The binder covers a surface built mostly of strands and loops on mitochondrial division protein 1 from Aspergillus. Tyrosine and phenylalanine rings lie among serines, threonines and aspartates, offering both hydrophobic packing and polar partners.

Target sequence, possibly a single domain: MQTLEGHSGSVSSVAFSGNGQLLASSPDDSTIKLWDAATGALKHTLEGHSDLVYSGAVYSVAFLGDGQLLASGSGDKTVKLWDIATGTLKYTLEGHSGTVFSVTFSGDGQLLASGSDDNTIKLWNTITGALKHNISTDRVATNIEFSEHLPLLTTNIGSFDIRNYYESFSTSSEKVAEVSLSADRWVTIQGQRELWLPPNYCPSSSTVKNSTIAFGSTSGRVAIIAFSVM

Starting binder, a 118-residue nanobody: QVQLVESGGGLVRPGGSLRLSCAASGSIFSFYIMGWYRQAPGKQRELVARIYDNGGTEYADSVKGRFTISRDNAKNAVYLQMNSLKPEDTAVYYCNALQRGIRVEMYWGQGTQVTVSS

Modelled complex:
């Protein structure tokens, strides 16, 4: 287990890049840290979201592909796109009038979706950063995902047909071992309990990629555990 | 899972005051970001005030200086003190609990009606 230190507050979101080589973590302090997942080395600290107290918190991060871009959604009402290779800001996507709680890329990377407590979901062109579509909602959308199999955006408040906003729709698939975290603090592999987690690691601040699990903690540490599935 | 129950709504004249309460049950309350949203007839639900797990607060511009959000972690409760009420504050007020993580989870109460009229 590696422990990554550098955040000053609770880690609220973690994500792996598509090939699992990078890990992004976001605390309450309006920054995002990028780590080499294998070595634990800090590669970048991404600053640019508002540093005003609580208004700049980063609630959601997502990678495009193997780590070409990162998207971040913030209490500063923006989505930001970051060039990972340079660690620099590429676009600030303005248009939301409330906190951005969720960002996600489509599987083929054509679209970025963002959900906000302004009661919209916005679809953005990933390459240009231009707004493509605004979906008005009657409730806040927080669990936004692109379907792997259908041209649908699935959320906690329903599914939305988004076929018209792709230039071409395609499906993607990857096969990995089932590594998960149960509510009773066990990491499971193929449904078997393998490792119990200490109480200072919150299950809601975890992610899984390529037989690796990462955790955020209330102390601002990020832990990474890799499992052999052979 | 968290259950939220609001109370304290009612009818009040312009310039009056009300105090809303929200009782929370379930998991560890102290980790949640708590808030109040409101929904006027024919309008979308909007944030009124938010109080973070570390005690920091955030207010909609329309209520700054008139409303105060507070929390009591020992009682699993959040409050909204509403002073200098205006007719445009008329709405159903909803208690909200927000849990951070891989994805944001939100839990909602059933709402309490606030009516400001002469």
């Amino acid at each position: 287990m590696q422990t990554l230190e550098g955040h000053s507050g609770s880690v609220s979101s973690v994500a792996f890049s598509g090939n699992g080589q990078l890990l992004a973590s976001s605390p309450d302090d309006s920054t995002i840290k990028l780590w080499d997942a294998a070595t634990g080395a800090l590669k970048h600290t991404l600053e640019g979201h508002s540093d005003l107290v609580y208004s700049g918190a980063v609630y959601s991060v997502a990678f495009l592909g193997d780590g070409q871009l990162l998207a971040s959604g913030s209490g500063d009402k923006t989505v930001k796109l970051w060039d990972i290779a340079t660690g620099t800001l590429k676009y600030t996507l303005e248009g939301h009038s409330g906190t951005v709680f969720s960002v996600t890329f489509s599987g083929d990377g054509q679209l970025l979706a963002s959900g906000s407590d302004d009661n919209t979901i916005k679809l953005w062109n990933t390459i240009t950063g231009a707004l493509k579509h605004n979906i008005s909602t009657d409730r806040v959308a927080t669990n936004i995902e692109f379907s792997e199999h259908l041209p649908l955006l699935t959320t906690n408040i329903g599914s939305f047909d988004i076929r018209n906003y792709y230039e071409s729709f395609s499906t993607s698939s990857e096969k990995v071992a089932e590594v998960s975290l149960s509510a009773d603090r066990w990491v499971t592999i193929q449904g078997q309990r393998e490792l119990w987690l200490p109480p200072n690691y919150c299950p809601s601040s975890s992610t899984v990629k390529n037989s690796t699990i990462a955790f955020g903690s209330t102390s601002g540490r990020v832990a990474i555990i890799a499992f052999s599935v052979m | 899972q968290v259950q939220l129950v609001e109370s304290g709504g009612g009818l009040v004249r312009p310039g009056g005051s009300l105090r809303l309460s929200c009782a929370a049950s379930g998991s560890i309350f102290s980790f949640y970001i708590m808030g109040w949203y409101r929904q006027a007839p024919g309008k979308q639900r909007e944030l009124v005030a938010r109080i973070y797990d570390n005690g920091g607060t955030e207010y909609a511009d329309s209520v700054k200086g008139r409303f105060t959000i507070s929390r009591d972690n020992a009682k699993n409760a959040v409050y909204l003190q509403m002073n200098s009420l205006k007719p445009e504050d008329t709405a159903v007020y909803y208690c909200n609990a927000l849990q951070r993580g891989i994805r944001v989870e939100m839990y909602w109460g059933q709402g309490t009606q606030v009516t400001v009229s002469s």

Numbering is sequential along each chain and follows no antibody scheme. All structures and effects on binding are computed, not measured.

At the start, the binder's CDR3 loop lies across target Ser12, Tyr59, Phe101 and Thr142. CDR2 meets target Tyr54 and Asp117, and the framework reaches target Asp117 and Asn119.

## Step 1: Asn54Leu, Gly101Tyr, Glu105Leu

With Asn54Leu in CDR2 and Gly101Tyr and Glu105Leu in CDR3, the modelled interaction gets weaker. Originally, Asn54 rests against target Tyr54, Gly101 makes a backbone hydrogen bond with target Ser12, and Glu105 grazes target Asn143. The variant cannot be placed reliably, so the cause is unresolved.

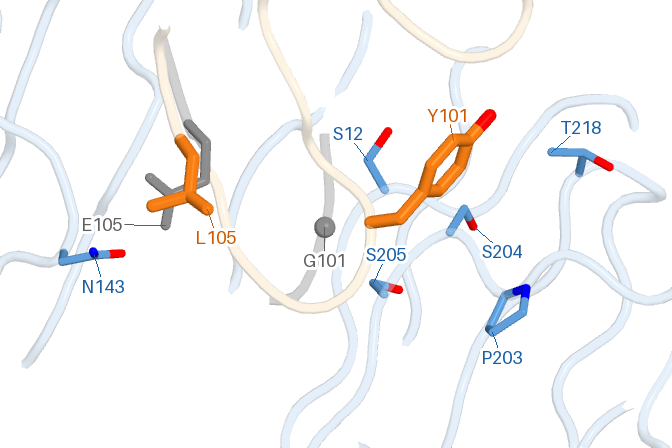
Gly101Tyr and Glu105Leu, with old side chains gray, new ones orange, and target residues including Ser12, Asn143 and Ser204 blue. In every panel, a dashed line is a polar contact in that particular model; the text counts only contacts that most of the models share.

## Step 2: Gly56Val, Arg103His, Glu105Asn

Gly56Val in CDR2, with Arg103His and Glu105Asn in CDR3, leaves predicted affinity about the same. Val56 now packs against target Tyr54, and His103 keeps the contact with target Asn143 while hydrogen bonding to target Glu145. Asn105 has no lasting partner, and binder Met106 loses target Thr142. Gains and losses may cancel, and the starting design stays.

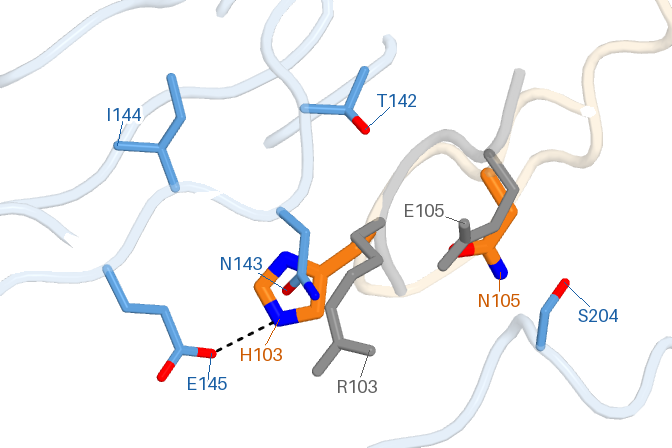
Arg103His and Glu105Asn near target Thr142, Asn143 and Glu145.

## Step 3: Tyr52Trp, Leu98Tyr, Ile102Tyr

Combining Tyr52Trp in CDR2 with Leu98Tyr and Ile102Tyr in CDR3 gives a poorer predicted binder. Beforehand, Tyr52 hydrogen bonds to target Tyr59 and the target Tyr54 backbone, Leu98 lies against target Tyr59 and Phe101, and Ile102 only skims the surface. Larger rings could crowd these sites, but there is no dependable pose to confirm it.

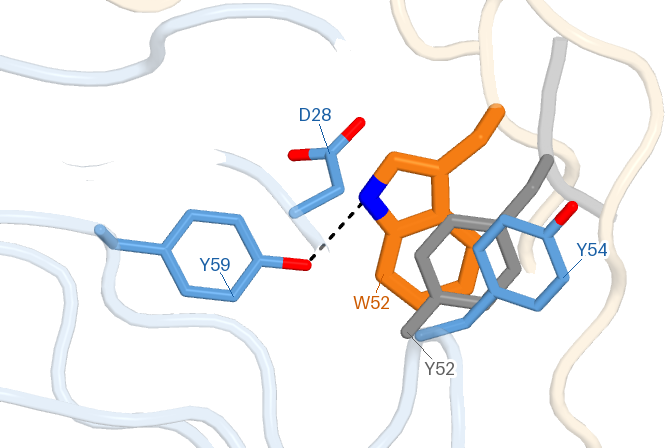
Tyr52Trp beside target Asp28, Tyr54 and Tyr59.

## Step 4: Tyr52Phe, Asn54Met, Arg100Tyr

After Tyr52Phe and Asn54Met in CDR2 and Arg100Tyr in CDR3, predicted affinity decreases sharply. Both original CDR2 residues touch target Tyr54, while Arg100 forms a salt bridge with target Asp28 that tyrosine cannot make. The lost charge may contribute, though the variant's placement is uncertain and no replacement is isolated.

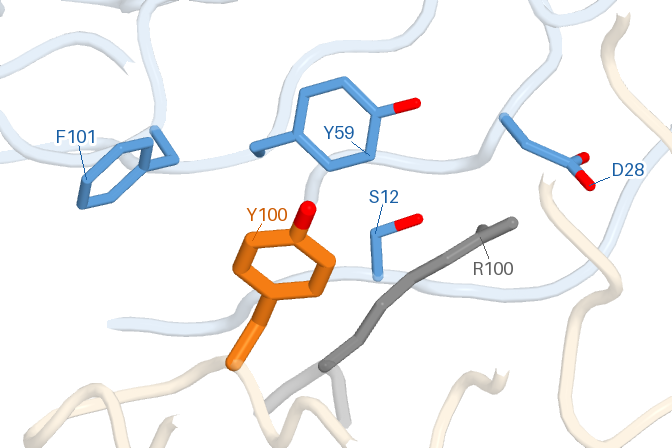
Arg100Tyr among target Ser12, Asp28, Tyr59 and Phe101.

## Step 5: Ser30Arg

Ser30Arg in CDR1 leaves the modelled interaction essentially unchanged. Neither side chain holds a steady contact with the target, so the added charge apparently finds no partner. The starting design remains the best design so far.

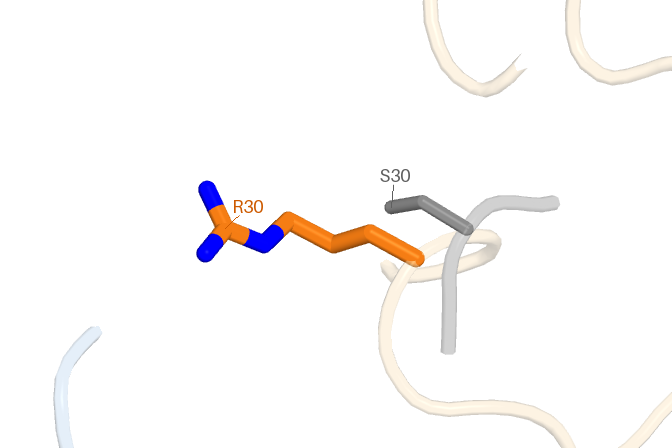
Ser30Arg, with no target residue near enough to draw.

## Step 6: Thr57Ile, Leu98Glu, Gly101Leu

Thr57Ile in CDR2, together with Leu98Glu and Gly101Leu in CDR3, makes a much poorer predicted binder. Thr57 only brushes target Tyr54, whereas Leu98 sits against target Tyr59 and Phe101, and Gly101 bonds to the target Ser12 backbone. No reliable pose emerges. Burying a carboxylate against aromatic rings is a plausible cost, but the other replacements may share the blame.

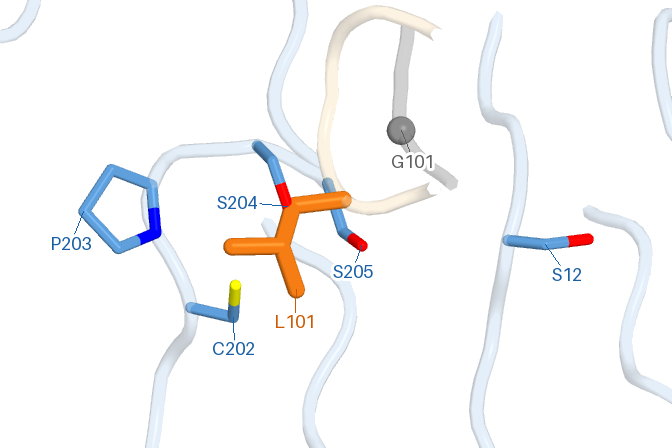
Gly101Leu, laid onto the earlier design's pose, near target Ser12, Pro203 and Ser204.

## Step 7: Met106Val

With Met106Val alone in CDR3, the modelled interaction gets much weaker. Methionine's long, flexible side chain spans target Phe101, Val140 and Thr142. The variant has no trustworthy pose, but short, branched valine probably cannot reach across the same patch.

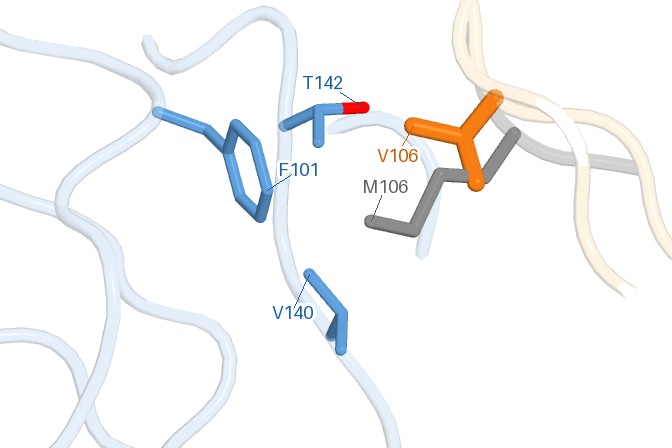
Met106Val beside target Phe101, Val140 and Thr142.

## Step 8: Tyr52Phe, Arg100Lys, Val104Ile

Tyr52Phe in CDR2, with Arg100Lys and Val104Ile in CDR3, has little effect on predicted affinity and is not kept. Phe52 retains packing against target Tyr54 without tyrosine's hydrogen bonds. Lys100 keeps target Ser12 but loses target Tyr59 and the salt bridge to target Asp28. Ile104 leaves target Phe101, and its backbone hydrogen bond moves from target Thr142 to Asn143. The contacts do not explain why these losses cost so little.

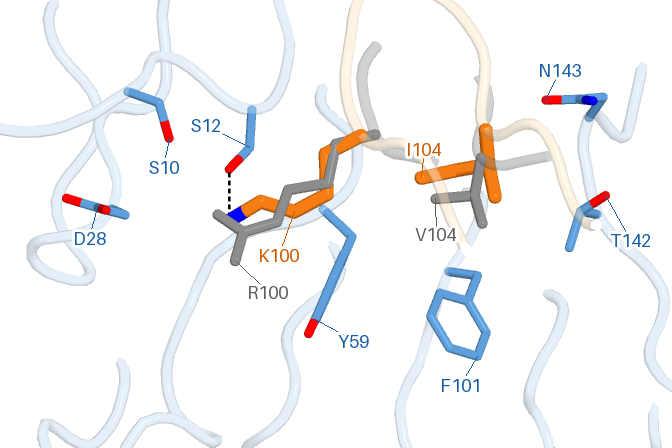
Arg100Lys and Val104Ile with target Ser12, Asp28, Tyr59, Phe101 and Asn143.

## Step 9: Ser30Arg, Glu58Ser, Val104Leu

Ser30Arg in CDR1, Glu58Ser in CDR2 and Val104Leu in CDR3 produce a better predicted binder, and all are carried forward. Arg30 still has no steady partner, but Ser58 packs against target Tyr54, where glutamate made no lasting contact. Leu104 keeps target Phe101, gives up target Tyr59 and Thr142, and bonds through its backbone to target Asn143.

Elsewhere, binder Arg50 gains a hydrogen bond to target Tyr59 and binder Tyr52 meets target Asp28, while framework Gln44 and Arg45 release target Asn119. Since Ser30Arg alone was neutral, the gain probably comes from position 58, 104 or both.

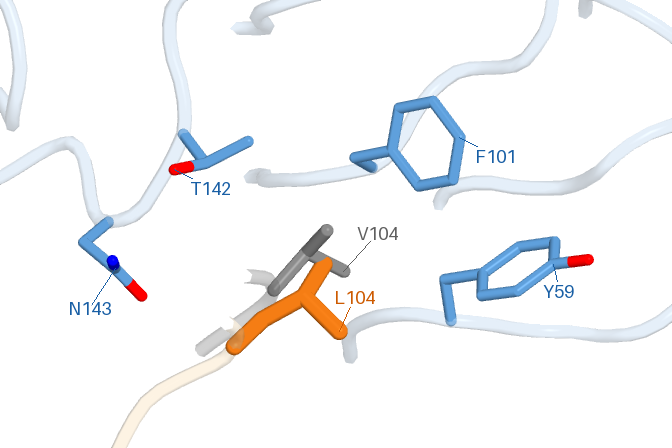
Val104Leu among target Tyr59, Phe101, Thr142 and Asn143.

## Step 10: Asn54Gly, Leu98Trp, Arg103Val

When Asn54Gly in CDR2 joins Leu98Trp and Arg103Val in CDR3, predicted affinity decreases greatly. In the best design so far, Asn54 hydrogen bonds to target Tyr54, Leu98 contacts target Phe101, and Arg103 leans on target Asn143. Glycine removes a contacting side chain and tryptophan may be too bulky, but without a credible pose neither explanation can be checked.

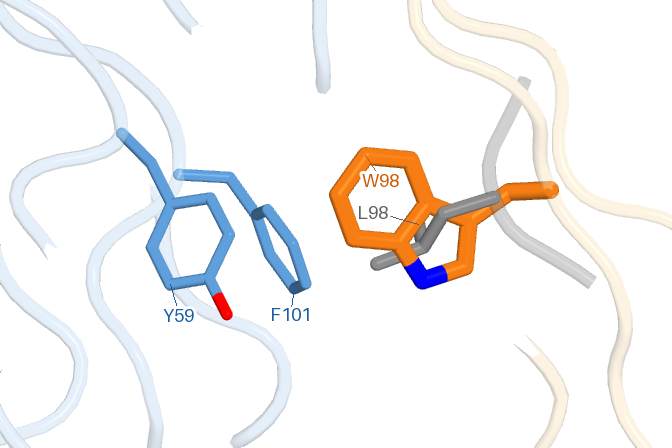
Leu98Trp beside target Tyr59 and Phe101.

## Step 11: Ile28Asp, Tyr32Asn, Gly101Ile

With Ile28Asp and Tyr32Asn in CDR1 and Gly101Ile in CDR3, the modelled interaction gets stronger, and this becomes the best design so far. Neither CDR1 position contacts the target steadily, before or after. Gly101, by now bonded to the backbone of target Ser204, gives way to an isoleucine that only grazes target Leu181 and Pro203.

The larger change is next door: binder Ile102 gains packing against target Val179 and backbone hydrogen bonding with target Ser206, although binder Arg100 stops packing against target Ser12. Ile101 may help by reshaping the loop, but its effect cannot be separated from the CDR1 replacements.

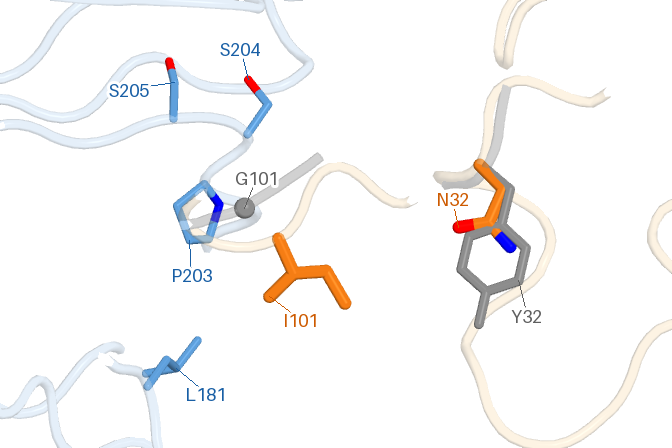
Gly101Ile and Tyr32Asn, shown with target Leu181, Pro203, Ser204 and Ser205.

## Step 12: Leu104His

Leu104His in CDR3 yields a far poorer predicted binder. His104 has a backbone hydrogen bond to target Asn143 but lacks leucine's packing against target Phe101. The pose shifts, and binder Arg100 loses its bonds to target Ser10, Ser12 and Asp28. New contacts around target Tyr59 apparently do not compensate. A nonpolar residue here seems to help hold the loop in position.

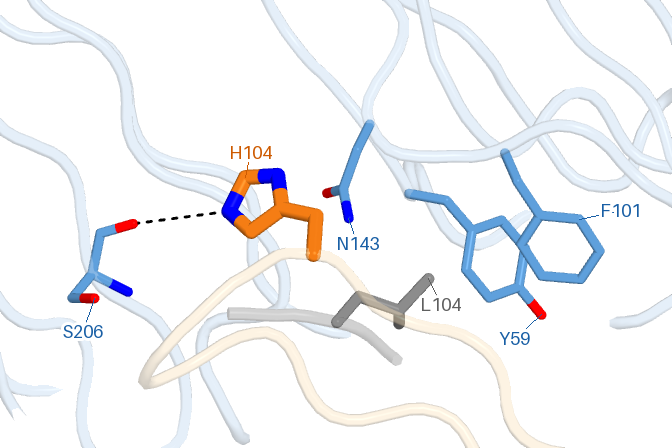
Leu104His near target Tyr59, Phe101, Asn143 and Ser206.

## Step 13: Tyr52Phe

With Tyr52Phe alone in CDR2, predicted affinity increases, and the replacement is kept. The ring still packs against target Asp28, Tyr54 and Ala57, while the hydrogen bonds to target Tyr59 and the target Tyr54 backbone disappear. Binder Arg100 regains packing against target Ser12. The ring appears to be the useful part, and the hydroxyl may not repay the cost of leaving water. In steps 4 and 8, accompanying replacements or the earlier background could have hidden this benefit.

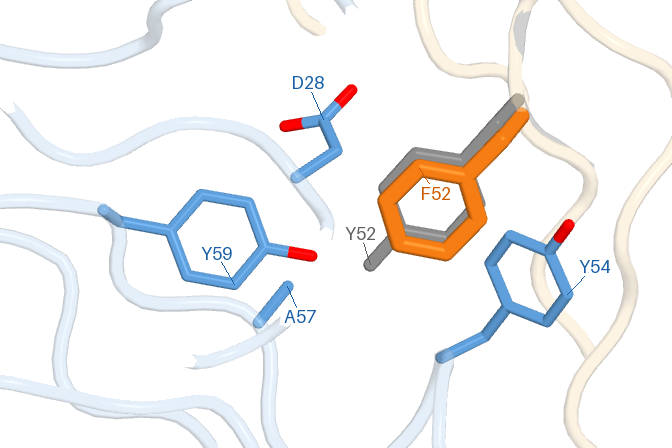
Tyr52Phe among target Asp28, Tyr54, Ala57 and Tyr59.

## Step 14: Phe52Tyr, Ser58Glu, Arg100His

Phe52Tyr and Ser58Glu in CDR2, plus Arg100His in CDR3, make the modelled interaction much weaker. Tyr52 recovers its hydrogen bonds, and position 58 only brushes target Ser55 either way. His100 stays on target Ser12 but loses target Ser204 and the salt bridge to target Asp28. Binder Phe31 also leaves target Cys202 and Thr218, and binder Leu104 leaves target Phe101. Undoing step 13 and removing arginine probably both contribute.

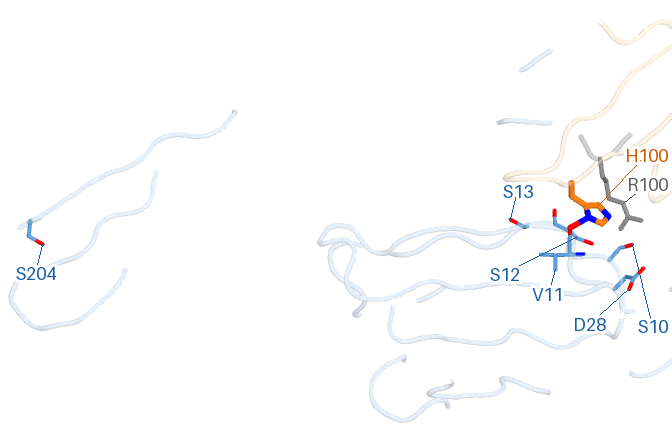
Arg100His near target Ser10, Ser12, Asp28 and Ser204.

## Step 15: Arg100Thr

On its own, Arg100Thr in CDR3 decreases predicted affinity. Threonine still touches target Ser12 but loses the hydrogen bond to it, the packing against target Ser204 and the salt bridge to target Asp28. Binder Phe31 again loses target Cys202 and Thr218. Since lysine was tolerated in step 8 without the salt bridge, reach may matter as well as charge.

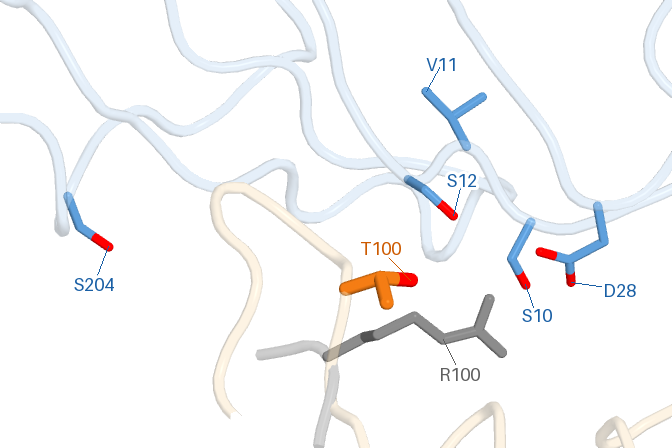
Arg100Thr near target Ser12, Asp28 and Ser204.

## Step 16: Arg50Leu, Arg100Leu, Arg103Leu

The variant with Arg50Leu in CDR2 and Arg100Leu and Arg103Leu in CDR3 is a much poorer predicted binder. Arg50 pairs with target Asp117 and hydrogen bonds to target Thr99, Arg100 pairs with target Asp28, and Arg103 makes only glancing contact. The new pose is uncertain, but leucine cannot form salt bridges, which likely accounts for part of the loss.

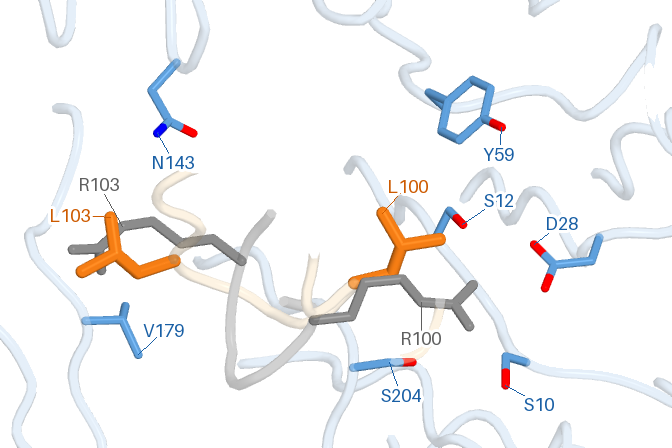
Arg100Leu and Arg103Leu, laid onto the earlier design's pose, with target Ser12, Asp28, Asn143 and Ser204.

## The resulting design

The best design overall comes from step 13 and is a far better predicted binder than the start, with a confidently modelled interface. It carries Ile28Asp, Ser30Arg, Tyr32Asn, Tyr52Phe, Glu58Ser, Gly101Ile and Val104Leu.

Final sequence: QVQLVESGGGLVRPGGSLRLSCAASGSDFRFNIMGWYRQAPGKQRELVARIFDNGGTSYADSVKGRFTISRDNAKNAVYLQMNSLKPEDTAVYYCNALQRIIRLEMYWGQGTQVTVSS

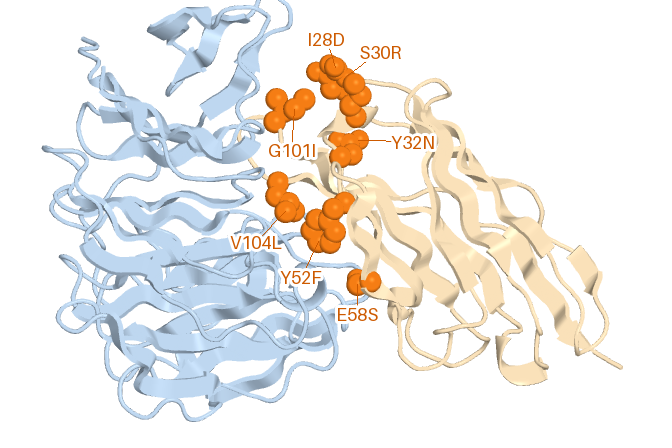
The whole final complex, with the target pale blue, the binder pale orange and side chains that differ from the start as orange spheres.

## What the predictions favor

The predictions favor a hydrophobic CDR3 face. Binder Leu98, Leu104 and Met106 gather on target Phe101, while binder Ile102 packs against target Val179, Leu181, Pro203 and Phe215 and pairs its backbone with target Ser206. Aromatic rings add to this, with binder Phe52 against target Tyr54 and binder Phe31 against target Cys202 and Thr218. Long, positive side chains suit the acidic sites: binder Arg50 at target Asp117 and binder Arg100 at target Asp28. Binder Ser58 and Ile101 are favored too, though only as parts of combined replacements.

The clearest things to avoid in the binder are shortening Met106 to valine, putting histidine at 104, trading Arg100 for threonine and restoring the hydroxyl at 52. Charged or aromatic residues at 98 also look unfavorable, although each was tried only alongside other replacements.